A nanobody against the MEMO1 family protein tag-253

A lysine, with its long hydrocarbon stem and charged tip, stands on a helix of the target, the nematode MEMO1 family protein tag-253, where a 113-residue nanobody is modelled to bind. All structures and binding outcomes here come from computation, and none is measured.

Target sequence: SSSRQTNYGKIFAKYVADPRNLFVISSDFCHWGKRFHFTPYEHNTGIPIHEQIAALDKQGMEAISCLEPGAFNEYLKKTQNTICGRNPISVMLQAAEHFRQMNNHSAELRFLRYSQSNQCRSLSDSSVSYAAGALFINPRH

Starting nanobody: QVQLQESGGGLVQPGGSLRLSCAASGTFADLDFAGWYRQAPGKERELVASILGEDNINYAESVEGRFTISRDNVKNTLYLQMNSLKPEDTAMYYCRDIATKSWGQGTQVTVSS

Folding the sequences together gives this model.
């Protein structure tokens, strides 16, 4: 929706204004619902569907934050999460790995925002998740 | 391996307050996506409150306005401030790290005159 695009725009603008060692990323994460042919969830846990979607997405964010392209690949194979930006994310991870190995710099990726278009509570609901993060690159000693 | 330890439960009178704490330790224990759940005798476990990242905070309708979830990222501790307690809030309260699906052992809250 327009509100989530505006929200990510605010986050992006805030970090782009710092030109030193910042690269901003954003992506759609889970597309959950029958219309997307992706409705995994655990029954009888007392945990709402939207929180289960959040758990799935958080595990993805953690796999990306370790900055190892293999970890994200394995996450996608295991979960089949419907992350729209998986290809650009994989390219960014490959670039970060090469940069880290060839330069005397450290890299850190932090996800700063996470939201869902709505809170799914039943199999008749659907949602799209969003996350925005920043890649910080700093000189080492 | 995330280890979660709840504390702060006890016996209070209706209208009273309690503050629950959940300390996390172990590898990658950050409680960034975490929540409080409760289970009364004979009932299913239910969500009380959760934090899903920086600005996604959720409350059950039955506790909204009375309970406040918060997190201290330095201490790696999740809190639940419970005000205006009612007998129907009586339950075992559990902390959960959502990403690892880990549960604490629980802390009992009993609201009775």
């Amino acid at each position: 929706s327009s509100s989530r695009q505006t929200n990510y725009g605010k986050i992006f603008a805030k970090y782009v204004a710092d030109p030193r060692n910042l690269f901003v990323i954003s992506s759609d994460f889970c597309h959950w619902g029958k219309r997307f042919h992706f409705t995994p969830y655990e029954h009888n846990t007392g945990i709402p569907i939207h929180e289960q979607i959040a758990a799935l997405d958080k595990q993805g964010m953690e796999a990306i934050s370790c900055l190892e392209p293999g970890a994200f690949n394995e996450y996608l194979k295991k979960t089949q999460n419907t992350i729209c930006g998986r290809n650009p994310i994989s390219v960014m991870l490959q670039a970060a790995e090469h940069f880290r190995q060839m330069n005397n710099h450290s890299a850190e990726l932090r996800f700063l925002r996470y939201s869902q278009s709505n809170q799914c509570r039943s199999l008749s609901d659907s949602s799209v998740s969003y996350a925005a993060g920043a890649l910080f690159i700093n000189p080492r000693h | 391996q995330v280890q979660l330890q709840e504390s702060g439960g006890g016996l209070v009178q209706p209208g009273g307050s309690l503050r629950l704490s959940c300390a996390a330790s172990g590898t990658f224990a950050d409680l960034d996506f975490a929540g409080w759940y409760r289970q009364a005798p004979g009932k299913e476990r239910e969500l009380v409150a959760s934090i899903l990242g920086e600005d996604n905070i959720n409350y059950a309708e039955s506790v909204e306005g009375r309970f406040t979830i918060s997190r201290d990222n330095v201490k790696n501790t999740l809190y639940l401030q419970m005000n205006s307690l009612k007998p129907e809030d009586t339950a075992m309260y559990y902390c959960r790290d959502i990403a690892t699906k880990s549960w604490g052992q629980g802390t009992q809250v009993t609201v009775s005159s």

Numbering runs sequentially along each chain, without antibody conventions. The lysine is target Lys58, initially met by binder Asp30, Asp32, Phe33 and Ala99. Nearby lie target Glu51, Ala54, Ala55 and Met61, and a strand running from Phe111 to Gln116. Each candidate carries binder swaps and is compared with the parent sequence, the best design so far.

Q: Does F33W+L52I help or harm binding?

A: It harms predicted binding greatly, leaving no reliable pose. Binder Phe33, in CDR1, sits against target Ala54, Lys58, Met61 and Tyr114, while Leu52, in CDR2, touches Ala54. Tryptophan may be too large for that space, though either swap could be responsible.

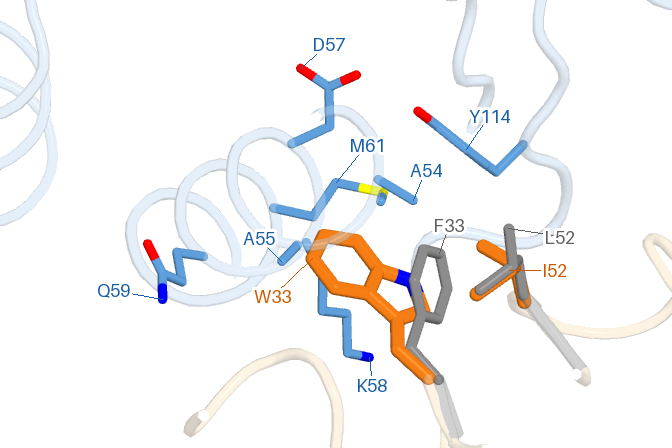
F33W+L52I overlaid on the parent's pose near target Ala54, Lys58, Met61 and Tyr114, with old side chains gray, new ones orange and target residues blue. Dashes in these pictures mark polar contacts in a single prediction; the description keeps to bonds found in a majority of the models.

Q: With F33W+N58G, does the binder become less sticky?

A: Yes, far less in the prediction, with no dependable pose. Tryptophan again replaces the well-surrounded Phe33, and glycine removes the CDR2 amide that hydrogen-bonds to target Gln119.

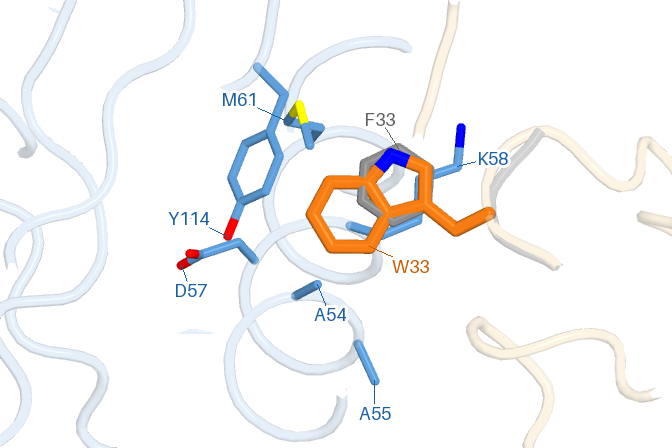
F33W overlaid on the parent's pose near target Ala54, Lys58, Met61 and Tyr114.

Q: Does I98F+A99L affect binding?

A: It seems to: predicted binding weakens sharply, and the pose becomes uncertain. In CDR3, Ile98 rests on target Ala55, while Ala99 touches Lys58 and makes a backbone hydrogen bond to Gln59. Larger side chains may push this loop off the helix.

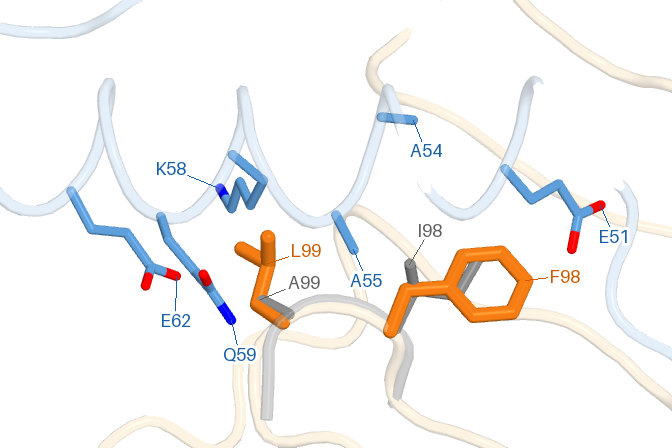
I98F+A99L overlaid on the parent's pose near target Ala55, Lys58 and Gln59.

Q: Does F28I+I98V help or harm?

A: It helps predicted binding, and becomes the parent sequence. Binder Val98 keeps the contact with target Ala55 using one carbon fewer, and CDR1 position 28 makes no lasting contact before or after. Binder Tyr37 loses its hydrogen bond to target Glu51, and binder Lys101 its salt bridge to Glu42, so the contacts do not explain the gain.

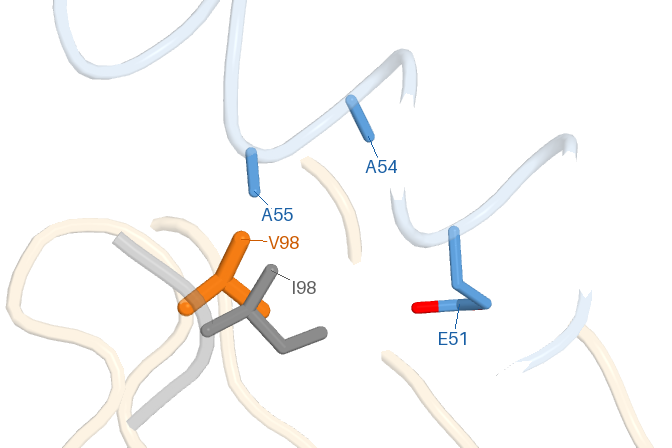
I98V beside target Glu51, Ala54 and Ala55.

Q: Is the F33L+V98I candidate less sticky?

A: Yes, it is predicted to be much less so, with no trustworthy pose. Isoleucine at 98 already fits against target Ala55 in the starting design, so suspicion falls on Leu33, which lacks phenylalanine's broad, flat face.

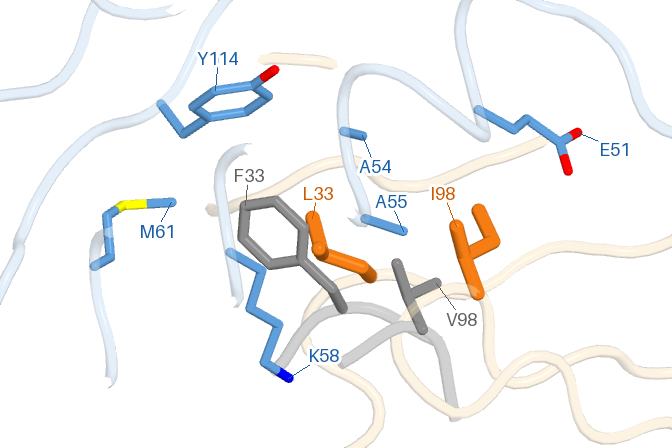
F33L+V98I near target Ala55, Lys58, Met61 and Tyr114.

Q: Does F33I+S50D change binding?

A: It seems to: computed binding drops steeply, without a settled pose. Besides removing the ring at 33, it replaces CDR2 Ser50, a hydrogen-bond partner of target Glu51, with a negative charge that would probably repel that glutamate.

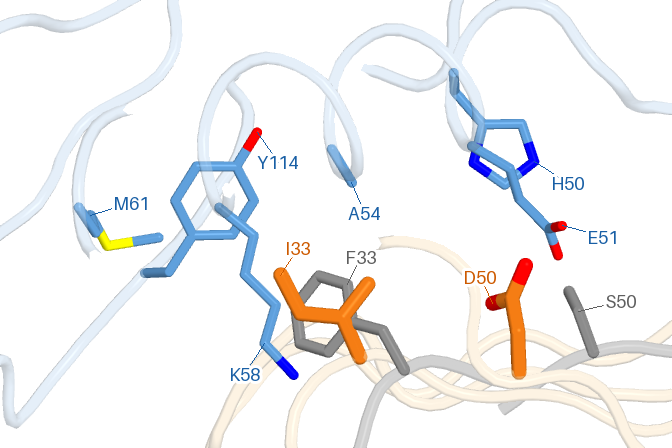
F33I+S50D near target Glu51, Ala54, Lys58 and Met61.

Q: Is D32G+E54P helpful or harmful?

A: Very harmful in the model, which finds no convincing pose. Glycine removes binder Asp32's salt bridge to target Lys58. Binder Glu54 only grazes target Leu112, but proline could distort the CDR2 backbone.

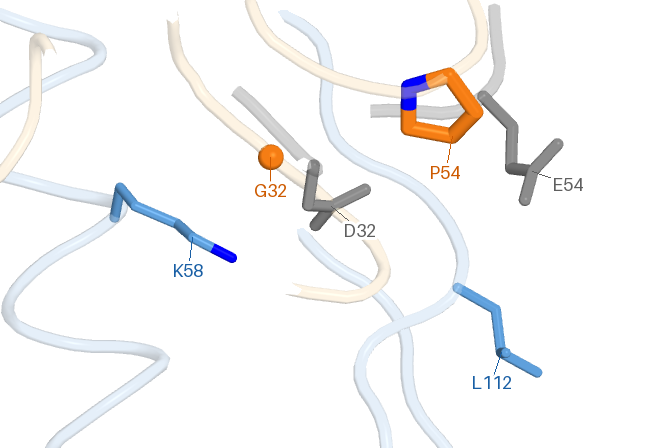
D32G+E54P near target Lys58 and Leu112.

Q: With G53F+D55N, does the binder become less sticky?

A: No, it is predicted to be stickier, and both CDR2 swaps join the parent sequence. Gly53 has no stable contact, whereas Phe53 lies against target Met61, Phe111, Leu112, Arg113 and Tyr114. Asp55 by now only brushes target Arg113; Asn55 packs against it and hydrogen-bonds to the Tyr114 backbone. Binder Leu52 leaves target Ala54. The ring plausibly covers unused nonpolar surface while the amide satisfies the strand's edge, though their shares cannot be separated.

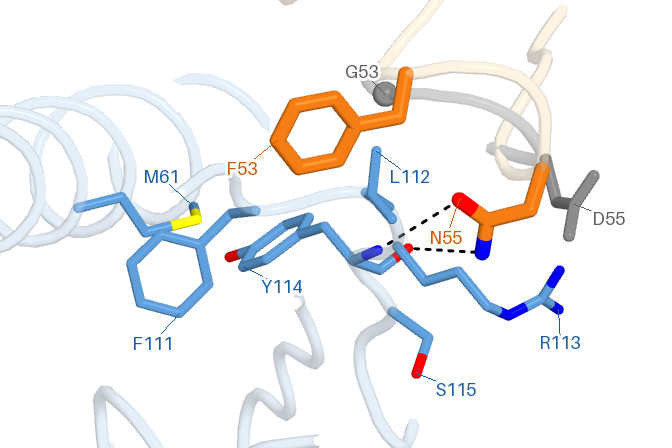
G53F+D55N against target Met61, Phe111, Leu112, Arg113 and Tyr114.

Q: Does S50F+N58G affect binding?

A: It seems to: predicted binding is far weaker, with no clear pose. The swaps remove the binder's hydrogen-bonding side chains facing target Glu51 and Gln119, and a bulky ring may also crowd the glutamate.

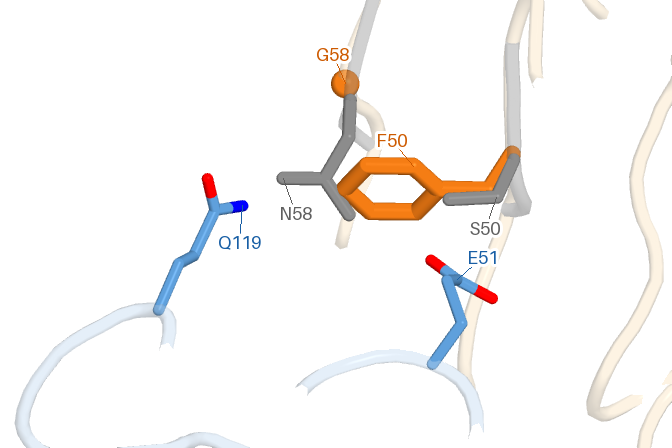
S50F+N58G overlaid on the parent's pose near target Glu51 and Gln119.

Q: Does F33I+L52V help or harm?

A: It harms modelled binding badly, and the placement is unreliable. Binder Phe33 and Leu52 both touch target Tyr114 in this parent, and smaller, branched side chains may leave a gap there.

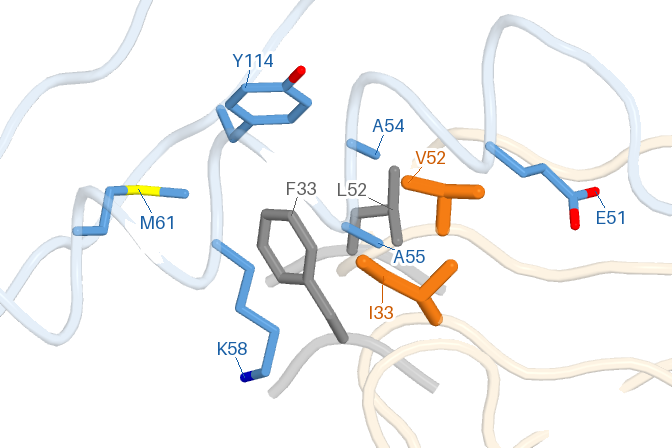
F33I+L52V near target Ala54, Lys58, Met61 and Tyr114.

Q: Does L52V+N56L make the binder less sticky?

A: Yes, far less by prediction, with no firm pose. Valine shortens the reach toward target Tyr114, and leucine's side chain cannot hydrogen-bond to that residue's backbone as binder Asn56 does.

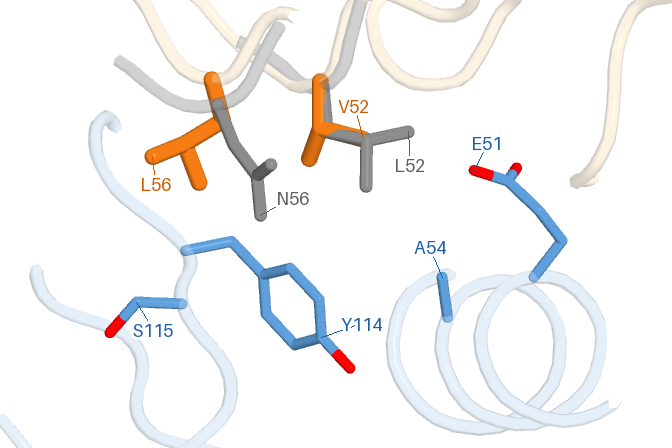
L52V+N56L overlaid on the parent's pose near target Ala54, Tyr114 and Ser115.

Q: Does R96M+A99W alter binding?

A: It seems to: predicted binding weakens greatly. Yet CDR3 Met96 packs against target Ile47, which Arg96 only skims, and Trp99 extends alanine's Lys58 contact to Gln59 and Glu62. Binder Lys101 even regains its salt bridge to target Glu42. The contacts do not explain the loss, and more contact need not mean a better fit.

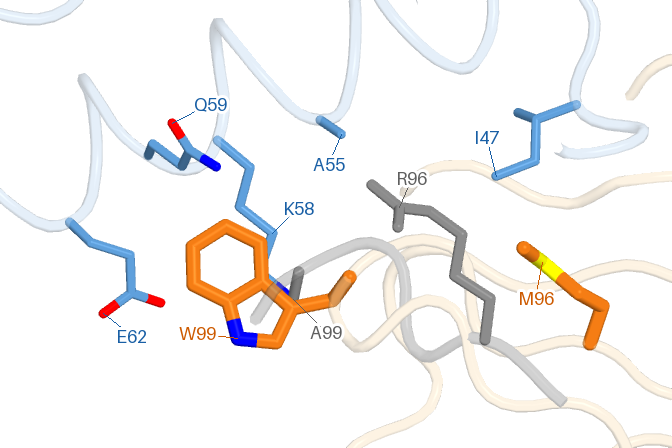
R96M+A99W beside target Ile47, Lys58, Gln59 and Glu62.

Q: Does N55S+R96K help or harm?

A: It does large harm to predicted binding. Ser55 hardly reaches target Arg113 and Tyr114, losing asparagine's packing and hydrogen bond, probably because it is too short. Lys96, like arginine, just grazes target Ile47, and binder Tyr37 loses its contact with that residue.

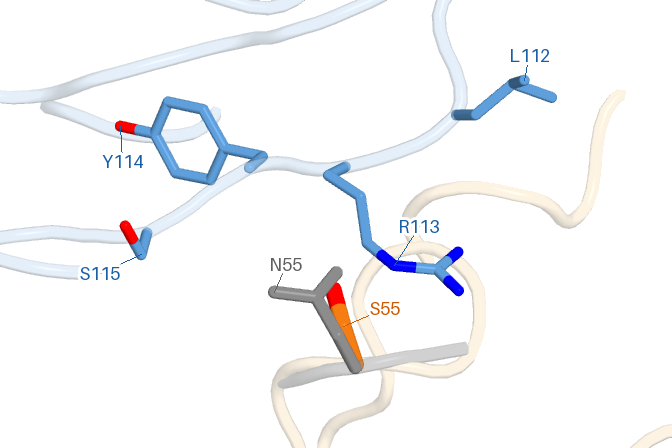
N55S beside target Arg113 and Tyr114.

Q: With F33Y+S50V, is the binder less sticky?

A: Yes, much less in the model, and no credible pose emerges. Tyrosine adds a hydroxyl to the ring lying by target Met61 and Tyr114, while valine removes the hydroxyl that bonds to target Glu51. Either could be costly.

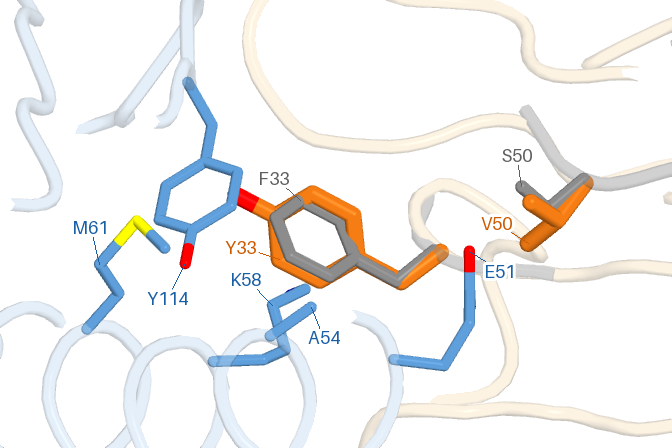
F33Y+S50V overlaid on the parent's pose near target Glu51, Met61 and Tyr114.

Q: Does F53W+R96Y affect binding?

A: It seems to: expected binding falls a long way, with the pose in doubt. Tryptophan may overfill binder Phe53's place between target Met61 and the strand, or tyrosine may fit poorly near target Ile47.

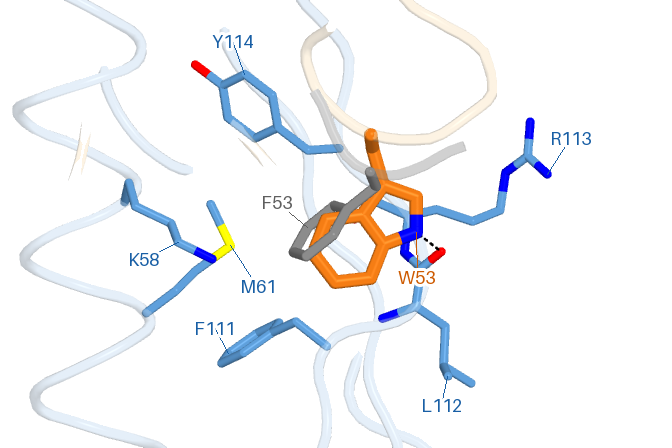
F53W near target Met61, Phe111, Leu112, Arg113 and Tyr114.

Q: Is S50T+V98A helpful or harmful?

A: Very harmful to predicted binding. Thr50 keeps the hydrogen bond to target Glu51 and adds packing, but Ala98 scarcely reaches Ala55. The binder shifts, with its Phe33 leaving target Met61 and Tyr114 and its Ala99 leaving Lys58. Lost support at 98 or an extra methyl at 50 could be the trigger.

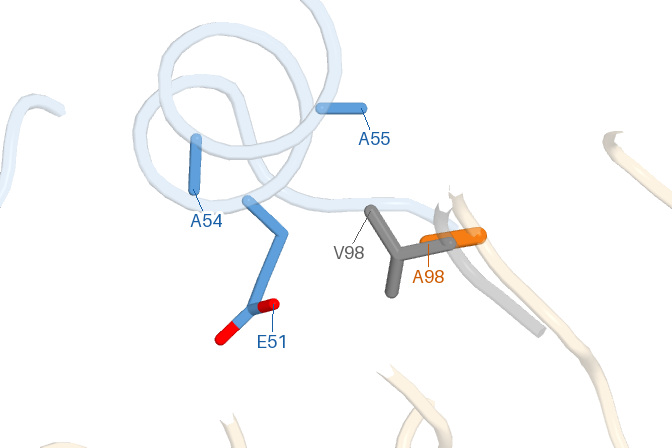
V98A beside target Glu51, Ala54 and Ala55.

Q: Is the F33Q+N56H candidate less sticky?

A: Yes, it is predicted to be far less sticky, and cannot be placed with confidence. Glutamine puts a polar group into binder Phe33's largely nonpolar setting, and histidine may not reproduce Asn56's bond to the target Tyr114 backbone.

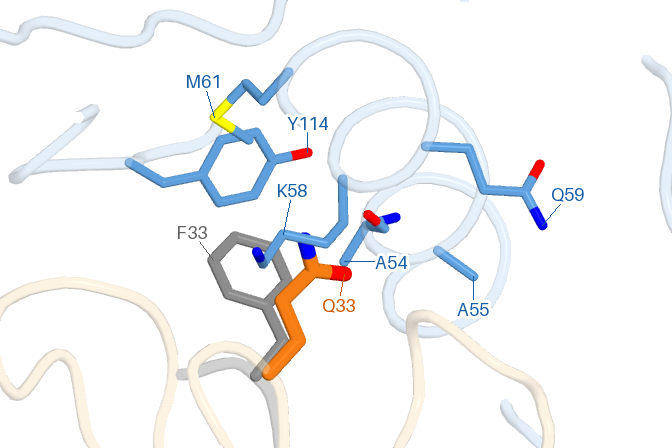
F33Q overlaid on the parent's pose near target Ala54, Lys58, Met61 and Tyr114.

Q: Does L52F+R96V affect binding?

A: It seems to: predicted binding improves, making this the parent sequence. Where Leu52 touches target Tyr114, Phe52 spans Glu51, Ala54 and Tyr114, and binder Phe53 gains contact with Lys58. Val96 makes no lasting contact, giving up only arginine's slight touch on target Ile47. The ring bridging helix and strand is the likelier contributor, but neither swap is tested alone.

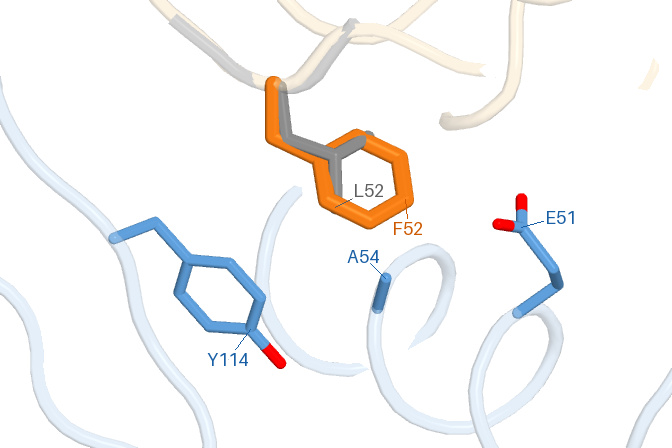
L52F against target Glu51, Ala54 and Tyr114.

That candidate, carrying F28I+L52F+G53F+D55N+R96V+I98V, is the best overall. It has a confidently modelled interface and is predicted to bind far better than the starting nanobody.

Final nanobody: QVQLQESGGGLVQPGGSLRLSCAASGTIADLDFAGWYRQAPGKERELVASIFFENNINYAESVEGRFTISRDNVKNTLYLQMNSLKPEDTAMYYCVDVATKSWGQGTQVTVSS

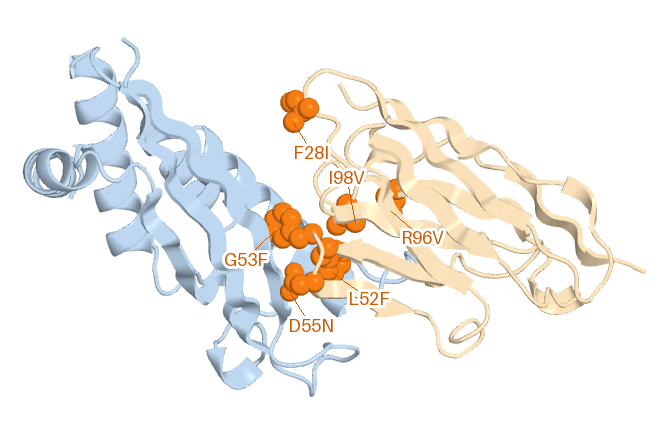
The final complex, with the target pale blue, the binder pale orange and side chains that differ from the start as orange spheres.

What does this target want? The predictions favor phenylalanines at binder positions 33, 52 and 53, covering the surface formed by target Ala54, Lys58, Met61 and Tyr114. Around them they favor polar partners: asparagines at 55 and 56 for the target Tyr114 backbone, Ser50 for Glu51, Asn58 for Gln119 and Asp30 for Lys58. Against the helix they favor compact Val98 and Ala99, while framework Tyr37, Leu47 and Trp103 cover the area around target Ile47 and Pro48.

The predictions argue against replacing Phe33 or Ser50, putting tryptophan at 53 or bulk at 99, shrinking 52 or 98, and losing the CDR2 amides. Because every candidate pairs two swaps, each of these preferences remains an inference.